Designing a minibinder against a BLUF domain-containing protein

The target is a BLUF domain-containing protein from Aquabacterium sp.

Target sequence: MPVPLHAIAYVSSATHLLDSGELEQLLADAREFNVTQGVTGVLLYVDGCFMQCIEGPMEGVARVYQRIKEASRHRGLIELLNQPVKRRAFPDWHMGCGSNAQSEMINDATESWERMLSSAREVDESVPGLLLLRAFWKESRVARTKRVMAKA

Starting binder: DREDEDFDDRRDRRRRGREDEGDEDRELEESEIRQRFMTIKFLRRILRFLKEEEDDGDGPSSPEGEIIERLEEILEENRGVLEELLARQ

Predicted complex (target, then binder):
Amino acid sequence: MPVPLHAIAYVSSATHLLDSGELEQLLADAREFNVTQGVTGVLLYVDGCFMQCIEGPMEGVARVYQRIKEASRHRGLIELLNQPVKRRAFPDWHMGCGSNAQSEMINDATESWERMLSSAREVDESVPGLLLLRAFWKESRVARTKRVMAKA
Amino acid sequence: DREDEDFDDRRDRRRRGREDEGDEDRELEESEIRQRFMTIKFLRRILRFLKEEEDDGDGPSSPEGEIIERLEEILEENRGVLEELLARQ
Repeated sequence: MPVPLHAIAYVSSATHLLDSGELEQLLADAREFNVTQGVTGVLLYVDGCFMQCIEGPMEGVARVYQRIKEASRHRGLIELLNQPVKRRAFPDWHMGCGSNAQSEMINDATESWERMLSSAREVDESVPGLLLLRAFWKESRVARTKRVMAKA
Repeated sequence: DREDEDFDDRRDRRRRGREDEGDEDRELEESEIRQRFMTIKFLRRILRFLKEEEDDGDGPSSPEGEIIERLEEILEENRGVLEELLARQ
């Protein structure tokens, strides 16, 4: 019998801008905990804003989400998705990552995330968390281009 | 001496303790309001971006249209919450 799956997605704002080391530590801590809870997902961090989708068994998702809500590095959390899902969008990642922060680890994670986006169907209503993360990511890339051109 | 009138270190700690407790609660609430405002602004940017891409022919029944409708509902709800919080300031 397949294990029922649940997904939660949210957006929030960092209380201070994270440097790459802080983001690496956040990812390491999340991956370590998420594997114990059967939770997979992706965390995006751009311009002081987080967007994350987590997925897995309900109890694991609830424990991870409570830990996220209690974290002091962000506030103003707005829940975008909280529902059962039929399958995982990110089965191989206990936390994937996309960010403009610069380090070898973050760059590698971001490249992996971008490869997944380019290979995924542009629209898949069965994985609504992916649609939200894609929108967040695409907006972040366009906004950065506009800022660079305005300086010129 | 006027310096003695300004502070008793022992009394300052007790008064500061009670004020710190109230100040910490107010600072946490103000931080939540500030970060929620920033989060709402970011969602509006995403929503505006999606609407500009939709002009390329997507209808409201498309998956992008469904995301736009969902985000609009979430923004409206959260704007109301933020307005209530700001009114308490």

The structures and outcomes here are all computer predictions, and none has been measured.

1. E32M ranks worse than the starting binder. In helix 2 of the binder, E32 hydrogen bonds to the backbone of target G76, whereas methionine only grazes target S13 and G76. Binder T39 also loses its hydrogen bond to the S13 backbone. These polar losses probably explain the drop, and the replacement is discarded.

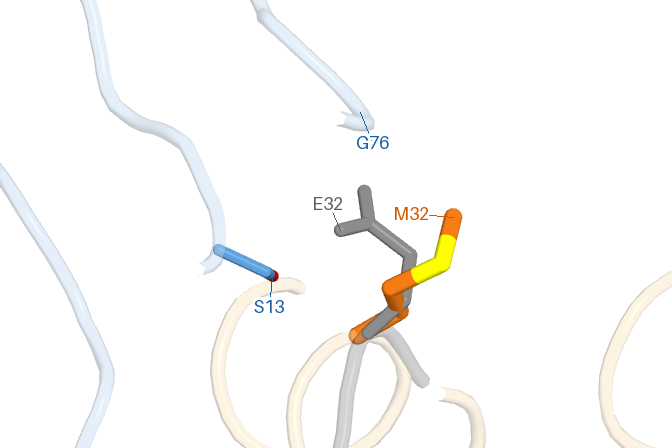
E32M near target S13 and G76, with the old binder laid onto the new pose, the old side chain gray, the new one orange and target residues blue. Only one of the repeated predictions is pictured each time, with dashes for its possible hydrogen bonds; the discussion ignores those that don't recur across predictions.

2. Combining E32D, T39Y and R70Q gives a far poorer predicted binder, with no reliable placement on the target. In the parent sequence, T39 nestles against target V11, S12 and I78 and hydrogen bonds to S13 and G76, while R70 in helix 3 hydrogen bonds to target Q83. Tyrosine may be too bulky for the threonine's site, but this round cannot separate the replacements. None is kept.

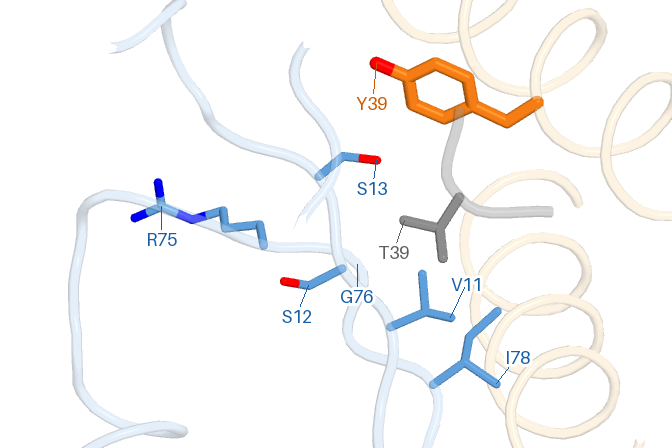
T39Y, with the variant laid onto the earlier design's pose, beside target V11, S12, S13, R75, G76 and I78.

3. I46M is predicted to improve binding. The helix 2 isoleucine lies against target F136 and E139, while methionine contacts M51, A135 and F136. Its longer, unbranched side chain seems to reach further into this hydrophobic patch. The variant becomes the parent sequence.

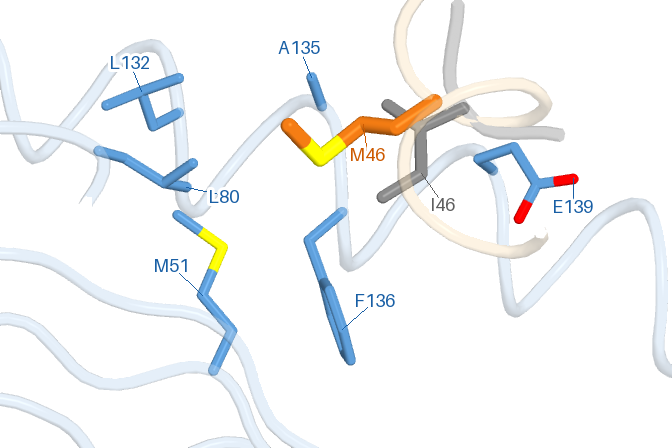
I46M among target M51, L80, L132, A135, F136 and E139.

4. L71W is predicted to destabilize the complex. The leucine in helix 3 rests on target L132. Tryptophan keeps that contact and adds a hydrogen bond to the backbone of target L80, but the binder sits differently. Making room for the large ring may cost more than the bond returns, and L71 stays.

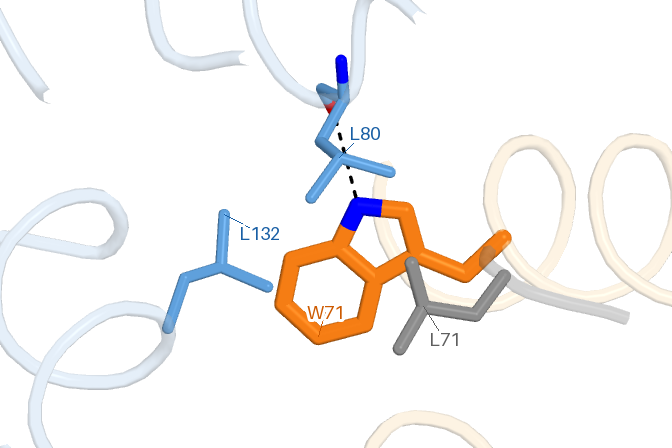
L71W beside target L80 and L132.

5. F49Y leaves predicted binding about the same. Both rings lie along target K138 and E139 from helix 2. The tyrosine also touches A135, and binder E53 gains a salt bridge to target R134. These additions bring no clear benefit, so the parent sequence keeps F49.

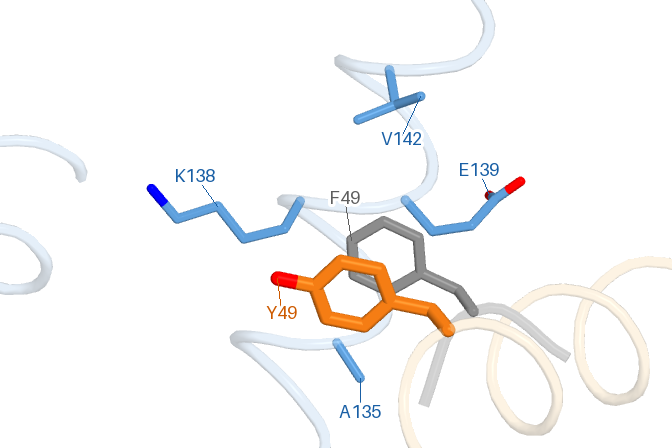
F49Y with target A135, K138, E139 and V142.

6. With R70Q alone, the ranking hardly moves. In the current parent sequence the arginine only brushes target L80, and glutamine makes no lasting contact. The position appears dispensable, which points toward E32D or T39Y as the trouble in round 2, although that round used an earlier parent. R70 remains.

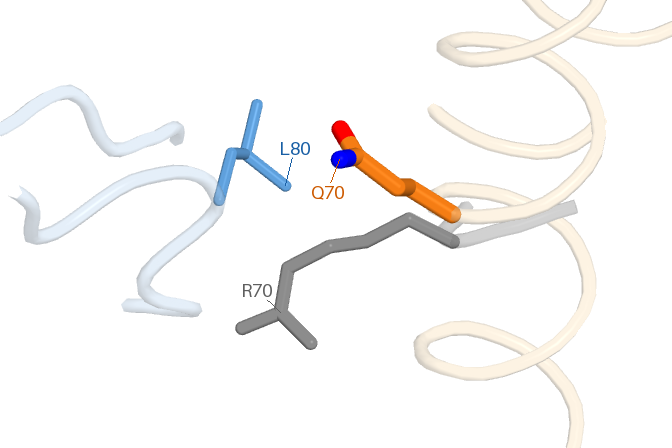
R70Q near target L80.

7. The variant carrying Q35A, E54L and P63V is predicted to bind more tightly. In helix 2, alanine keeps the glutamine's backbone hydrogen bond to target S13 and its contact with R75, but gives up packing against S13 and T15 and a hydrogen bond to the A14 backbone. Binder position 54 has no stable contact before or after. In helix 3, valine touches target E125 where proline touched V123, and nearby binder I67 picks up target P128. The helix may be settling more favorably, but no single replacement can take the credit. All three enter the parent sequence.

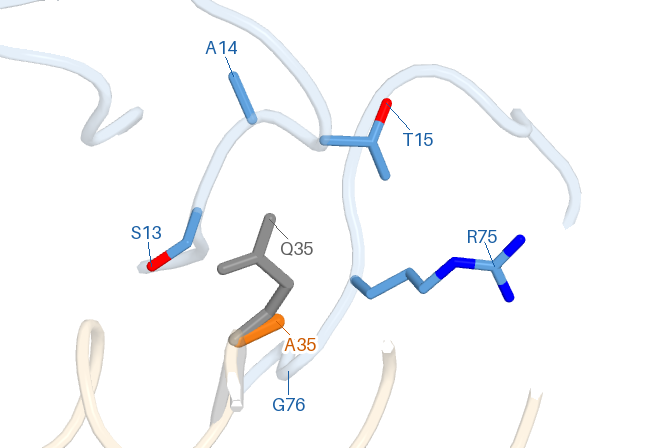
Q35A with target S13, A14, T15, R75 and G76.

8. T39L is predicted to impair binding. Leucine fits against target V11, S12, S13, G76 and I78, but the threonine's hydrogen bonds to S13 and G76 disappear. Binder A35 also loses its bond to S13, and binder N78 leaves target I78. New contacts from binder V63 and I67 to target P128 and L132 do not compensate. The site seems to favor a small side chain with a hydroxyl that can reach the target's backbone, which also fits the tyrosine result in round 2. T39 is retained.

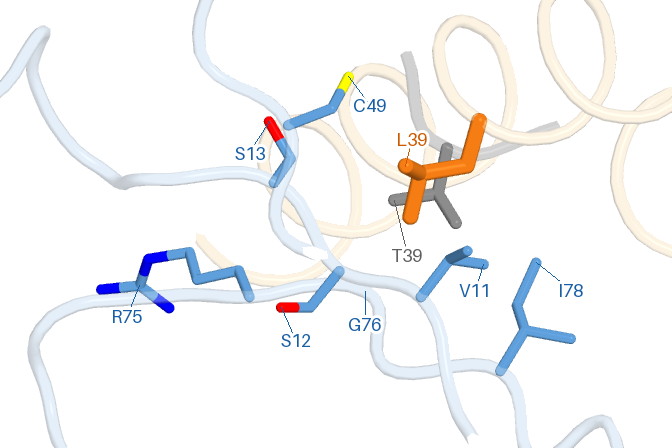
T39L among target V11, S12, S13, C49, R75, G76 and I78.

9. On the updated parent sequence, F49Y ranks about level. Tyrosine preserves the contacts with target K138 and E139 but no longer reaches V142. Its hydroxyl finds no hydrogen bond partner on the target, so it seems to offer little, and it is not adopted.

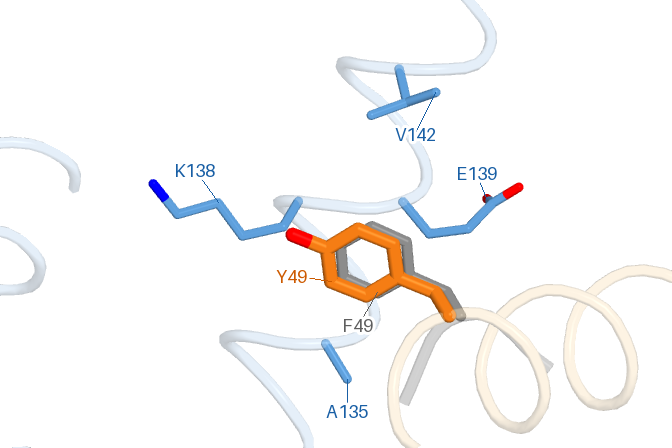
F49Y alongside target A135, K138, E139 and V142.

10. F42E is predicted to stabilize the complex. The helix 2 phenylalanine sits against target C49 and F136. Glutamate gives up C49, stays against F136 and adds a hydrogen bond to target S140. It plausibly suits a partly polar site, with its methylene groups on the aromatic ring and its carboxylate accepting a bond from the serine. E42 is carried forward.

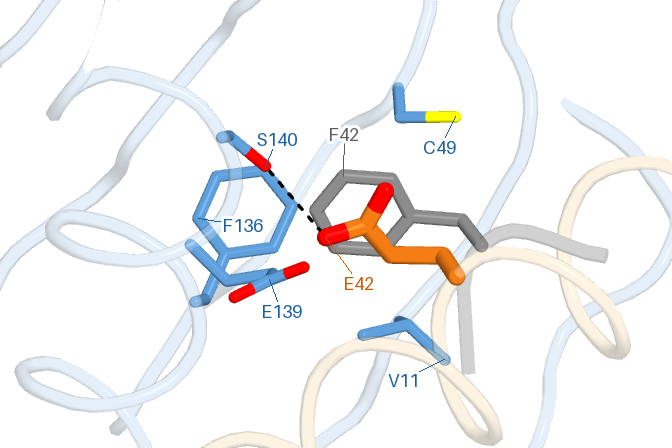
F42E with target V11, C49, F136, E139 and S140.

11. G57K makes no appreciable difference to predicted binding. This position is in a binder loop, and neither residue holds a contact with the target. Elsewhere, binder S31 meets target R75, while binder E42 touches target C49 and comes close to the like-charged E139. These shifts have little net effect, and the glycine stays.

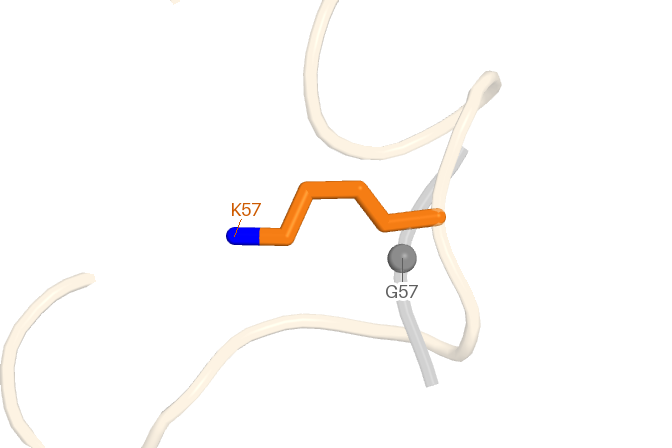
G57K, with no target residue close enough to be drawn.

12. The N78D variant is predicted to bind more weakly. The binder's asparagine in helix 3 leans on the target's I78, which aspartate scarcely reaches. Binder L71 loses target L80, and binder E42 approaches the negative charge of target E139. A hydrogen bond from binder E32 to target G76 and a contact from binder R36 to target I78 do not make up for this. A carboxylate is probably unwelcome against that hydrophobic surface, so N78 is kept.

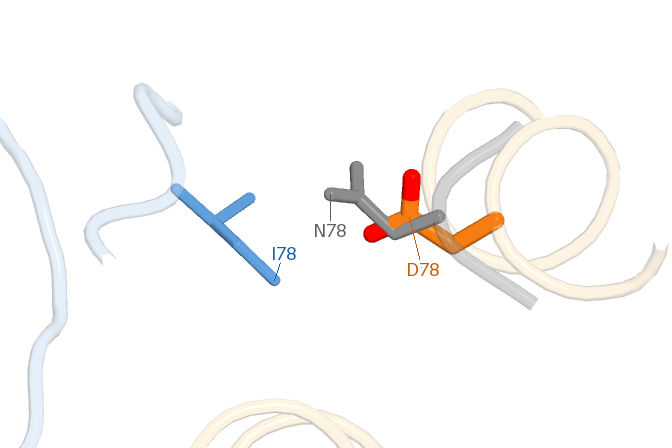
Binder N78D beside target I78.

13. Together, M38K, E42I and F49Y rank worse. All lie in helix 2. Lysine sits against target S13 and C49, which the methionine only skimmed. Isoleucine contacts target C49 and F136 but cannot make the glutamate's hydrogen bond to S140, and tyrosine keeps the phenylalanine's partners. Since F49Y has been neutral alone, suspicion falls on the lost bond or the new lysine, though neither is isolated. The parent sequence is unchanged.

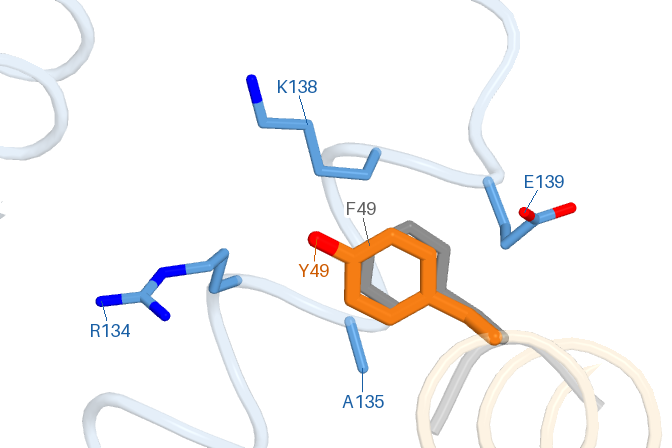
F49Y, one of this round's replacements, with target R134, A135, K138 and E139.

14. Made alone on this parent sequence, F49Y is neither a better nor a poorer predicted binder. Either ring covers target A135, K138 and E139. The salt bridge from binder E53 to target R134 disappears here, whereas it appeared in round 5, so it seems to matter little. The result further implicates M38K or E42I in round 13. F49 stays.

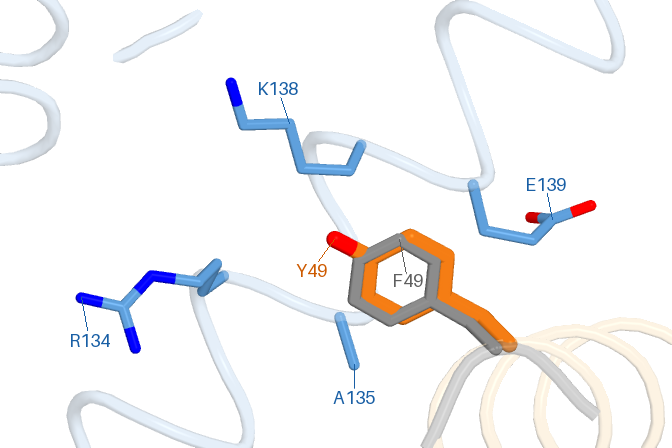
F49Y against target R134, A135, K138 and E139.

15. E32V, E42D and F49N together are predicted to impair binding severely. Valine, like the glutamate in this parent sequence, is only marginally in contact with target R75 and G76. The shorter aspartate touches target C49 and F136 but misses the hydrogen bond to S140. Asparagine contacts target A135 and bonds to its backbone, yet leaves K138 and E139 uncovered. Binder L71 and N78 also lose their contacts with target L80 and I78, despite gains for binder L43, V63 and I67. Losing both the ring and the S140 bond is a plausible cause, but the shares are unknown. The set is dropped.

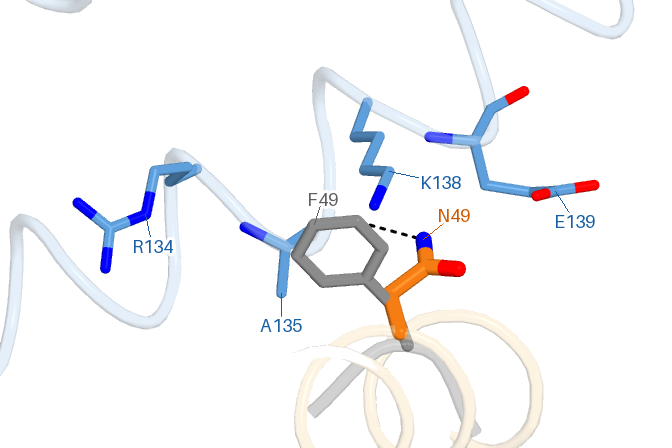
F49N, one of this round's replacements, with target R134, A135, K138 and E139.

16. L50F yields a poorer predicted binder. Leucine and phenylalanine both meet target L131 and A135 from helix 2, so the contacts do not explain the difference. The rigid ring may simply fit less well, and L50 is retained.

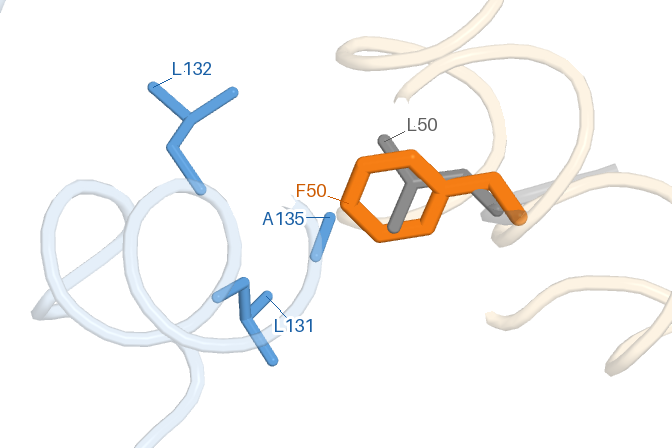
L50F beside target L131, L132 and A135.

The best design overall comes from round 10. It carries Q35A, F42E, I46M, E54L and P63V, and ranks far better than the start, with a confidently predicted interface.

Final binder: DREDEDFDDRRDRRRRGREDEGDEDRELEESEIRARFMTIKELRRMLRFLKEELDDGDGPSSVEGEIIERLEEILEENRGVLEELLARQ

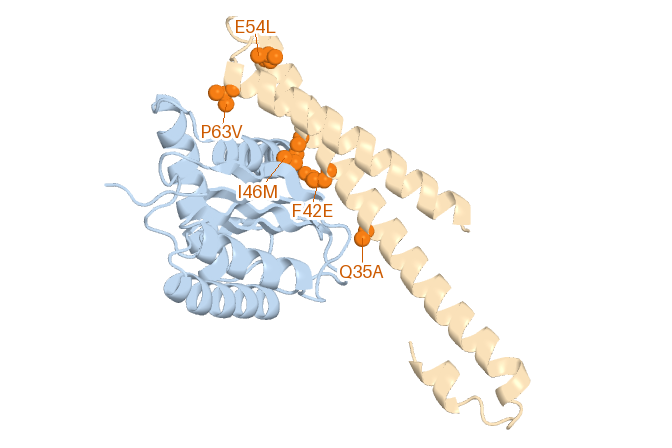
The final complex, with the target pale blue, the binder pale orange and the side chains that differ from the start as orange spheres.

For this target, the predictions favor an interface led by binder helix 2 and supported by helix 3. Position 39 is best left as a small threonine that fits among target V11, S12, S13 and I78 and hydrogen bonds to the G76 backbone. Position 42 favors glutamate, long enough to lie on target F136 and reach S140, while binder R45 forms a salt bridge with target E139. Position 46 favors a flexible methionine against target L132, A135 and F136. An aromatic ring at 49, phenylalanine or tyrosine, covers target A135, K138 and E139.

Binder L43, L50, I67, L71 and I74 supply aliphatic contacts across target L80, P128, L131, L132 and A135, and neutral N78 suits the target's I78. Alanine at 35, leucine at 54 and valine at 63 are supported only as a group, while positions 57 and 70 tolerate the replacements tried. The predictions argue against leucine and probably other bulky residues at 39, large rings at 50 and 71, a negative charge at 78, methionine at 32 and, less certainly, giving up the S140 hydrogen bond or the ring at 49.